A binder to this site on the transcriptional repressor SdpR had to meet two kinds of chemistry at once. The largely helical surface presented leucines, whose side chains favor burial, among glutamates, arginines and lysine, whose charges are costly to remove from water without a partner. The structures and binding outcomes described here were all computed from modeled complexes, not measured.

Target sequence: MRELANVFKALSDETRLRILKLLERGELCVCDIVAAFNIVQPKVSFHLRVLKTAGLLKDRKEGKWMHYRIDDSDLFKRLLVLSVIEKIPENNVQEDRKRLEEFMRNKAQGQAASTCKEKTR

Starting binder, an 80-residue minibinder: QRKLSEDSRRRLRELRSIAEEAKEKIENGEIKSLSRAFINLMAYALASITGSDFEEIAAKIKGKSSSDALDVLLEIIDAA

Computed backbone of the complex, before any changes:
């Protein structure tokens, strides 16, 4: 019962829903996620921890930065996340995606190794 | 011709992967079956992704075993 309640608590937040929608396209580092939103990094990190603790995200360390992806270990949680992502209108995250894409483009055009992302190697 | 976005196709691939893994777990005895609620949620997700009528998909899986219902869902996914 507590595990299930934690899953729904984790999903009951607009910012966390937007994070899940962004991550549907693949793994992102914490700095990518921060760049997509107009909120400070400690708040983004808090949201990521809530999602991870609920078993909805997995993290991994690459270099000095944490990377996050949607957890794929539990069929129920996978189906729930998929269903939730389907219900989020694309207009709700359109600006988030624009900021993310711009950030990643600038990072690739500048120095790919000078940012938090180690994946470009 | 192509009515589905790249994101919708990605979501279909994920749904396909979930269905395939569920079938594998049933076949290897890891789980006995899926609840009707789980199967119906899969049908709902499929309808949402493809813009299809949920009641039409639900009718096709009604009364079927978990494995047979998954086969029907996989067939619909592959046709999309």
């Amino acid at each position: 019962m507590r595990e299930l309640a934690n899953v729904f608590k984790a999903l009951s937040d607009e910012t966390r829903l937007r994070i899940l929608k962004l991550l549907e396209r693949g793994e992102l580092c914490v700095c990518d996620i921060v760049a997509a939103f107009n909120i400070v990094q400690p708040k983004v990190s808090f949201h990521l921890r809530v999602l991870k603790t609920a078993g909805l995200l997995k993290d991994r360390k690459e270099g000095k930065w944490m990377h996050y992806r949607i957890d794929d270990s539990d069929l129920f949680k996978r189906l729930l996340v998929l269903s939730v992502i389907e219900k989020i209108p694309e207009n709700n995250v359109q600006e988030d995606r624009k900021r993310l894409e711009e950030f990643m483009r600038n990072k690739a055009q500048g120095q790919a190794a000078s940012t938090c992302k180690e994946k470009t190697r | 011709q192509r009515k589905l976005s790249e994101d919708s196709r990605r979501r279909l691939r994920e749904l396909r992967s979930i269905a395939e893994e569920a079938k594998e777990k049933i076949e290897n005895g890891e789980i006995k079956s899926l609840s009707r609620a789980f199967i119906n949620l899969m049908a709902y997700a499929l309808a949402s992704i493809t813009g299809s009528d949920f009641e039409e998909i639900a009718a096709k899986i009604k009364g079927k075993s978990s494995s047979d219902a998954l086969d029907v869902l996989l067939e619909i996914i592959d046709a999309a």

The binder's first helix ran from the target's Glu24 and Arg25, past Leu82, to Arg78 and Leu75. Its second helix lay against the target's Leu75, Leu79 and Glu86.

## Trial 1: L15M

According to the structural model, L15M left binding essentially unaffected. Leu15, in the binder's first helix, rested on the target's Leu82, and the more flexible methionine reached Leu79 as well. Either nonpolar side chain apparently served, and leucine was kept.

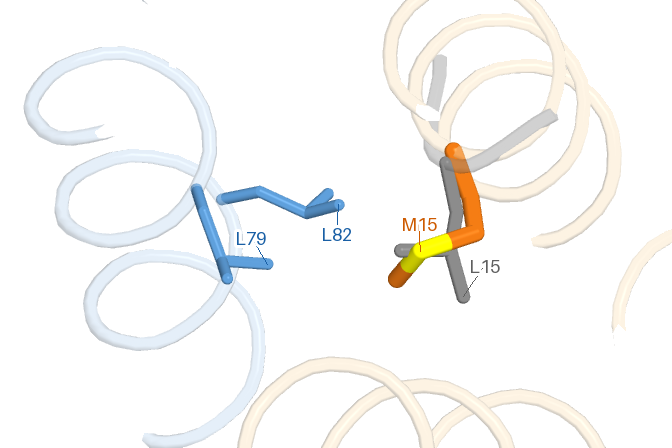
L15M beside the target's Leu79 and Leu82, with the old side chain in gray, the new one in orange and target residues in blue. The close-ups each come from a single predicted structure, whose polar contacts are dashed; only those that persist from model to model count as bonds in the text.

## Trial 2: R11M

R11M was predicted to be strongly affinity-reducing. Arg11, in the binder's first helix, formed salt bridges with the target's Glu24 and Glu86 and lay against Leu82 and Ile85. The variant could not be placed reliably on the target. Methionine offers a long nonpolar chain but no charge, so the salt bridges probably outweighed any repulsion from the target's nearby Lys21 and Arg97.

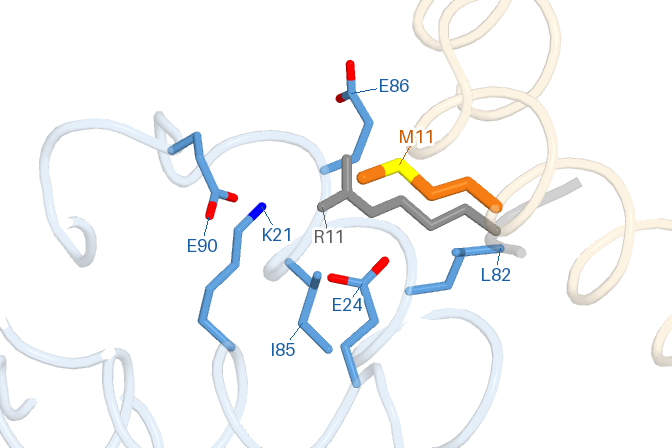
R11M among the target's Lys21, Glu24, Leu82, Ile85 and Glu86.

## Trial 3: R10K/M42F/S48W

Against the target, R10K/M42F/S48W was predicted to perform far worse than the best design so far. The binder's Arg10 had leaned on the target's Arg25 despite their like charges. In the second helix, Met42 touched the target's Leu79 and Ser48 hydrogen-bonded to Glu86. No dependable complex emerged. The aromatic rings may have crowded the interface, but no edit could be blamed individually.

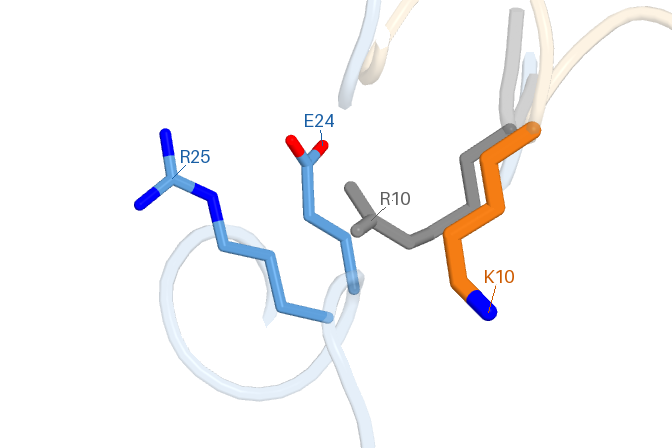
R10K near the target's Glu24 and Arg25.

## Trial 4: I49L

Given I49L, the variant was expected to roughly equal the best design so far in binding. Both isomers, in the binder's second helix, sat against the target's Glu86, suggesting that the position of the branch mattered little. Isoleucine stayed.

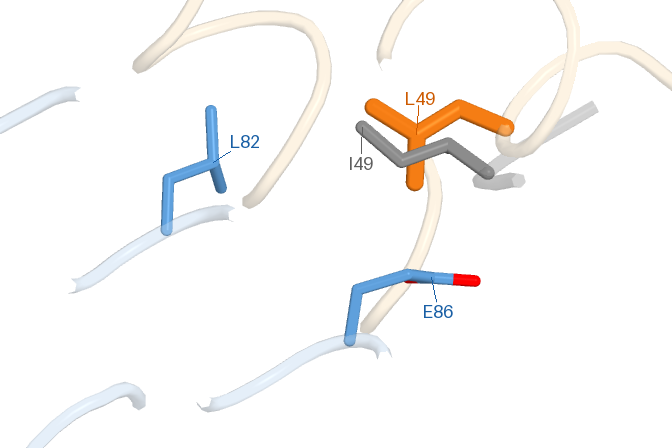
I49L beside the target's Leu82 and Glu86.

## Trial 5: D7E/M42L/Y44W

With D7E/M42L/Y44W, predicted affinity went sharply down. The binder's Asp7 had paired with the target's Arg25 and Met42 had met Leu79, while Tyr44 had no lasting partner. The variant's placement was uncertain. Each edit preserved chemical class, so changes of reach or shape may have been responsible, though their effects could not be separated.

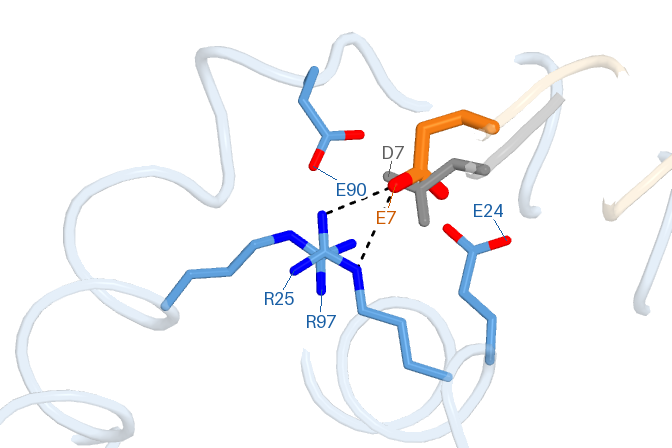
D7E among the target's Glu24, Arg25, Glu90 and Arg97.

## Trial 6: I49K

In the model, I49K greatly decreased binding. The binder's Ile49 had rested against the target's Glu86, where a lysine might have formed a salt bridge, yet no reliable arrangement was found. Since leucine was tolerated, the position probably suited a compact hydrocarbon better than a long, charged chain.

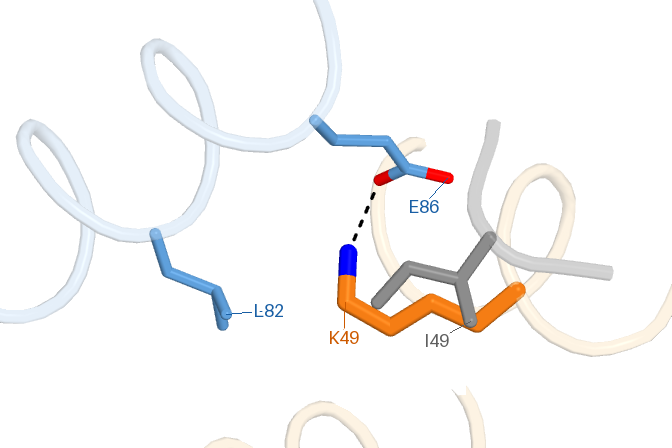
I49K beside the target's Leu82 and Glu86.

## Trial 7: L15E/E21G/S48T

The prediction for L15E/E21G/S48T was a large loss of affinity. The binder's Leu15 had covered the target's Leu82, Glu21 had touched Leu75 and paired with Arg78, and Ser48 had hydrogen-bonded to Glu86. The complex became poorly defined. Plausible causes included a carboxylate facing leucine and a glycine that removed a salt bridge and could loosen the helix.

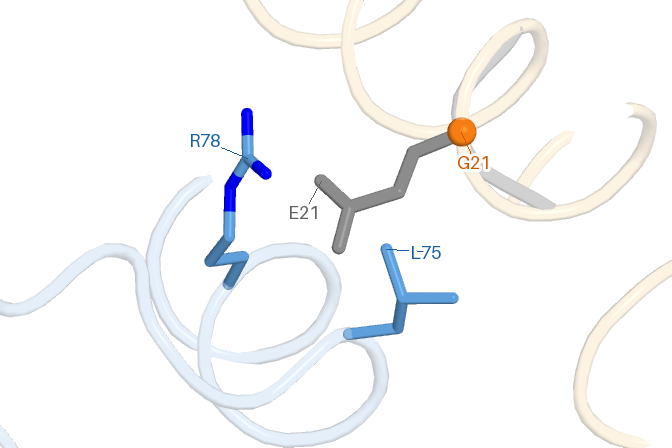
E21G near the target's Leu75 and Arg78, with the variant laid onto the earlier design's pose.

## Trial 8: E14D/I18P/E21K

The E14D/I18P/E21K variant fared far worse in predicted binding than the best design so far. All the edits fell around the target's Arg78, which the binder's Glu14 and Glu21 held by salt bridges while Ile18 lay against it and Leu79. No trustworthy complex was obtained. A shortened acid, a helix-breaking proline and a reversed charge could each have contributed.

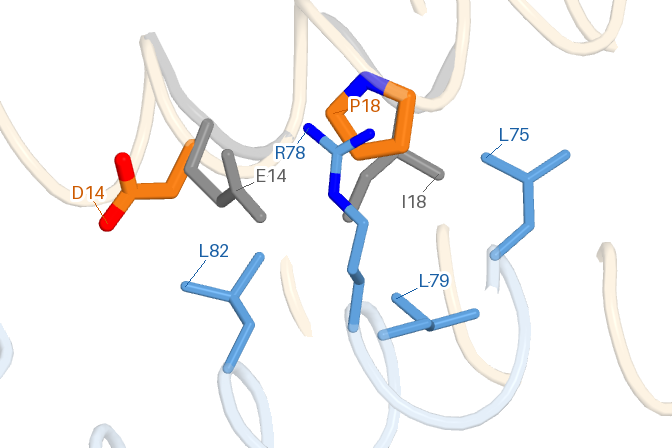
I18P and E14D near the target's Leu75, Arg78, Leu79 and Leu82, with the variant laid onto the earlier design's pose.

## Trial 9: D7A

Given D7A, binding was expected to fall far short of the best design so far. Asp7, early in the binder's first helix, had formed a salt bridge with the target's Arg25 while lying near the like-charged Glu24 and Glu90. Alanine merely grazed Glu90. The ion pair was apparently worth much more than relief from the neighboring acids.

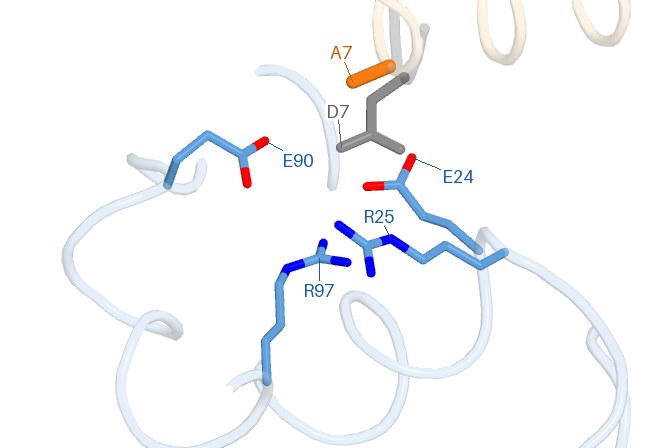
D7A among the target's Glu24, Arg25, Glu90 and Arg97.

## Trial 10: N40F

With N40F, predicted affinity went up, and the variant became the best design so far. Neither asparagine nor phenylalanine at this position in the binder's second helix engaged the target consistently, so contacts did not explain the gain. Better packing within the binder was one possibility.

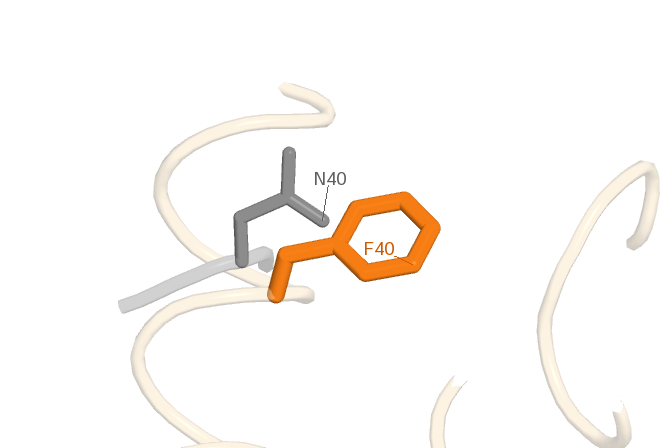
N40F, with no target residue close enough to be drawn.

## Trial 11: I18R/F38Y/L41N

According to the model, I18R/F38Y/L41N severely weakened binding. The binder's Ile18, Phe38 and Leu41 had all converged on the target's Leu79, and the variant found no settled position. Making this cluster more polar, including placing an arginine beside the target's Arg78, may have disrupted it, but the individual effects were unresolved.

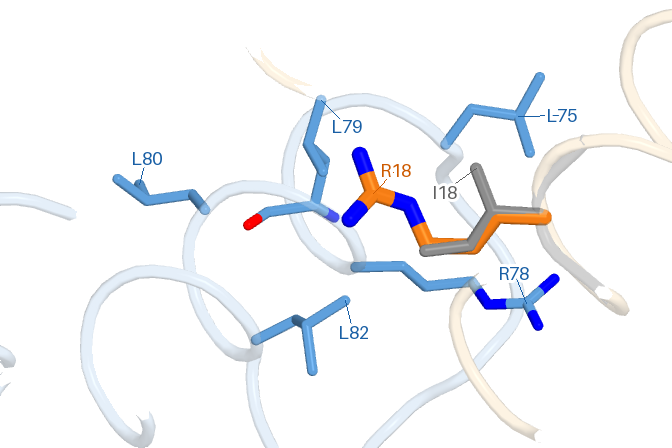
I18R near the target's Leu75, Arg78, Leu79 and Leu82, with the variant laid onto the earlier design's pose.

## Trial 12: R11H

R11H was computed to be affinity-reducing. The binder's His11 still touched the target's Leu82 and Glu86, but arginine's salt bridges gave way to a hydrogen bond with Glu24. Elsewhere, the binder's Arg10 met the target's Glu24 and Ser48 hydrogen-bonded to Lys87. Shorter and mostly neutral, histidine seemed to replace part of arginine's polar role, which methionine could not.

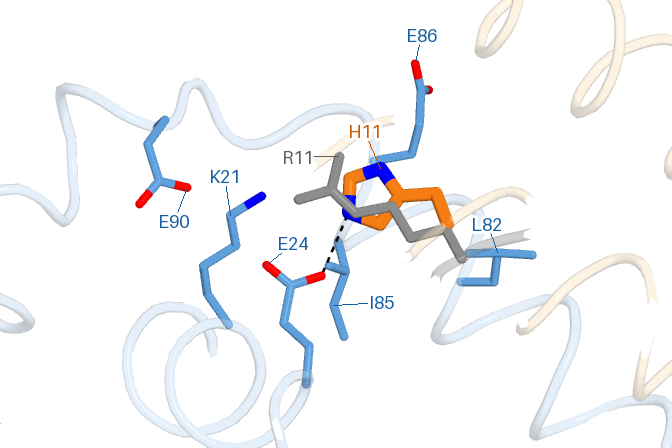
R11H among the target's Lys21, Glu24, Leu82, Ile85 and Glu86.

## Trial 13: A22L

Against the target, A22L was predicted to perform worse than the best design so far. Ala22, in the binder's first helix, only brushed the target's Leu75. Leucine made fuller contact, and the binder's Ile49 reached the target's Leu82, but the binder's Phe38 lost Leu75. The added bulk probably displaced a more useful interaction.

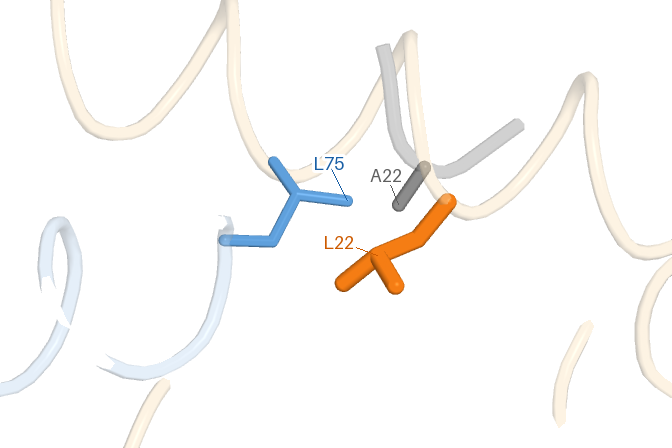
A22L beside the target's Leu75.

## Trial 14: I49Y

Given I49Y, the variant was expected to bind far more weakly than the best design so far. The binder's Tyr49 kept contact with the target's Glu86 and added Leu82, but the salt bridge from the binder's Arg11 to Glu86 disappeared. The ring may have intruded on that pair, again suggesting a preference for a compact aliphatic residue.

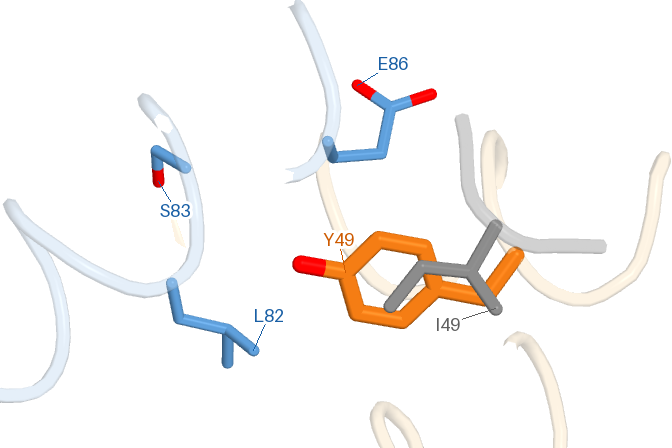
I49Y beside the target's Leu82, Ser83 and Glu86.

## Trial 15: F38Y

With F38Y, predicted affinity stayed about level. The ring, in the binder's second helix, still covered the target's Leu75 and Leu79, and the new hydroxyl hydrogen-bonded to the Leu75 backbone. That bond may only have repaid the cost of taking the hydroxyl out of water. Phenylalanine was retained, though this edit alone evidently did not account for the loss in trial 11.

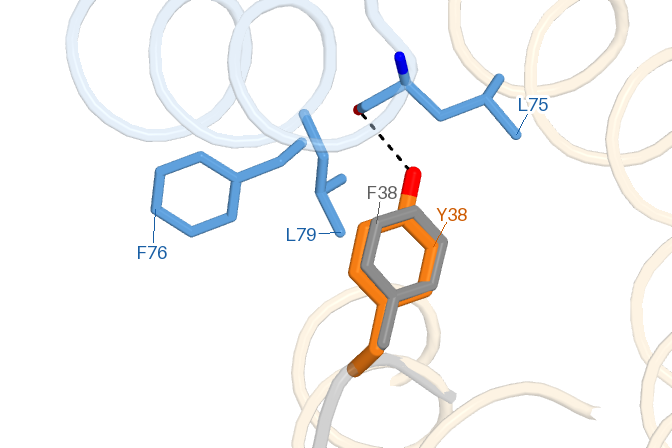
F38Y beside the target's Leu75, Phe76 and Leu79.

## Trial 16: L41Q

In the structural model, L41Q increased binding, and it joined N40F in the best design so far. Like leucine, the binder's Gln41 lay against the target's Leu79, but it also hydrogen-bonded to Ser83. Glutamine probably suited this boundary because its methylenes could meet the leucine while its amide reached the serine. The shorter asparagine had appeared only alongside other edits.

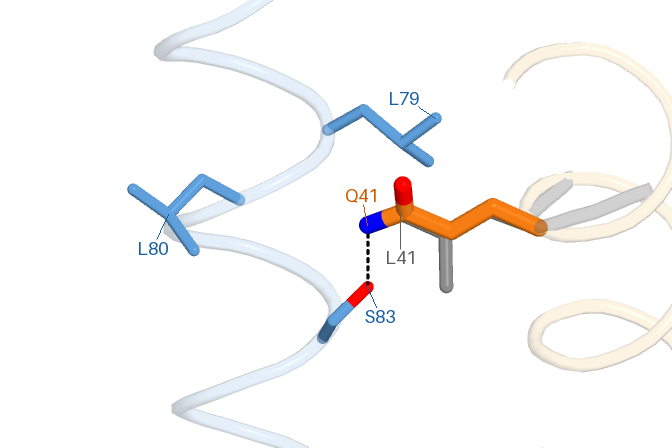
L41Q beside the target's Leu79, Leu80 and Ser83.

## Trial 17: K32D/Y44K/A45V

K32D/Y44K/A45V was predicted to be affinity-enhancing, and all three edits were carried forward. The binder's loop position 32 stayed clear of the target. In the second helix, Tyr44 had by then formed a hydrogen bond with the target's Lys87, which Lys44 gave up. Val45 nestled against the target's Leu82 and Ser83, where alanine had made no regular contact. Filling that space was a plausible source of the gain, but A45V was never tried alone.

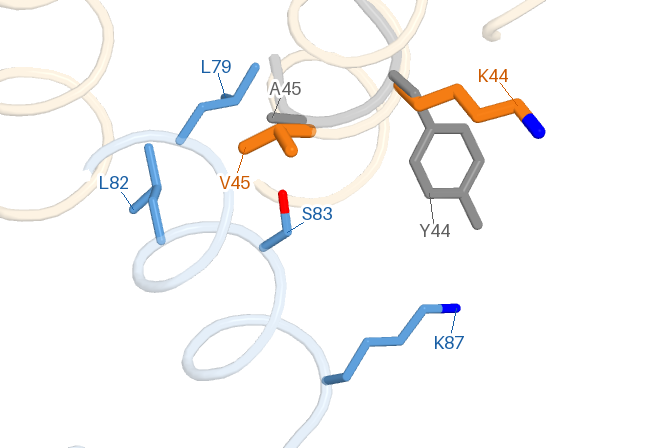
A45V and Y44K near the target's Leu79, Leu82, Ser83 and Lys87.

## Trial 18: R11K/E14Q/V45E

The R11K/E14Q/V45E variant was predicted to perform far worse than the best design so far, and its placement was unreliable. At binder position 11, lysine kept the charge but lacked arginine's broad reach between the target's Glu24 and Glu86. Gln14 could not retain the salt bridge to the target's Arg78, and Glu45 put an acid where valine had met Leu82. Any of these could have mattered.

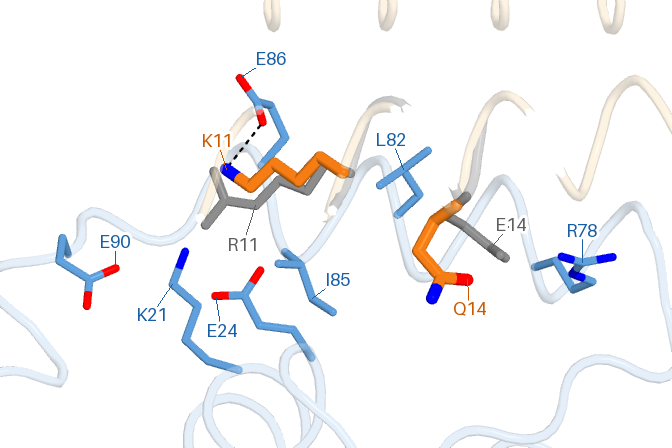
R11K and E14Q near the target's Glu24, Arg78, Leu82 and Glu86.

## Trial 19: E6P

Given E6P, the variant was expected to about match the best design so far. Neither residue held on to the target, and proline is often tolerated near the start of a helix, where this binder position lay. Glutamate remained.

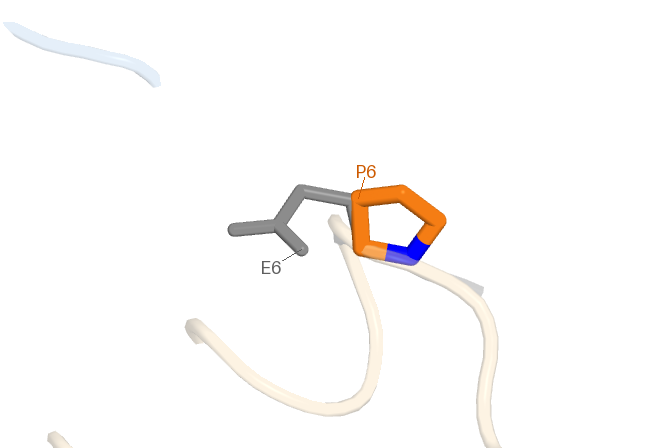
E6P, with no target residue close enough to be drawn.

## What the target favored

The best design overall came from trial 17 and carried K32D/N40F/L41Q/Y44K/A45V. It was predicted to bind far better than the start, with a confidently modeled interface.

Final binder: QRKLSEDSRRRLRELRSIAEEAKEKIENGEIDSLSRAFIFQMAKVLASITGSDFEEIAAKIKGKSSSDALDVLLEIIDAA

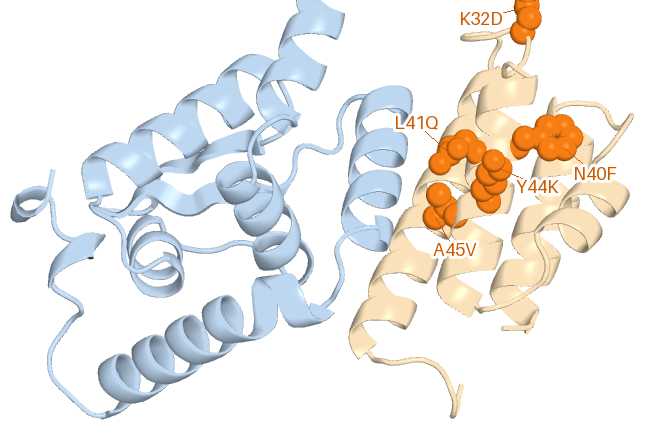
The whole final complex, with the target in pale blue, the binder in pale orange and side chains that differ from the start as orange spheres.

The predictions favored matched charges around a nonpolar center. Single edits made the clearest case for the binder's Asp7, facing the target's Arg25, and Arg11, spanning Glu24 and Glu86. The binder's Glu14, Ser17 and Glu21 engaged the target's Arg78, and Ser48 bonded to Glu86, although none was tested alone.

Over the target's Leu75, Leu79 and Leu82, the favored binder placed leucine at 15 (methionine also served), Ile18, an aromatic ring at 38, Met42 and Val45. It had glutamine at 41 to reach the target's Ser83, and isoleucine or leucine at 49. Phe40 helped the prediction without a direct contact.

The predictions argued against removing the charge at binder positions 7 or 11, enlarging Ala22 to leucine, or putting lysine or tyrosine at 49. Added contact appeared to be a poor trade wherever it cost an established salt bridge or aromatic contact.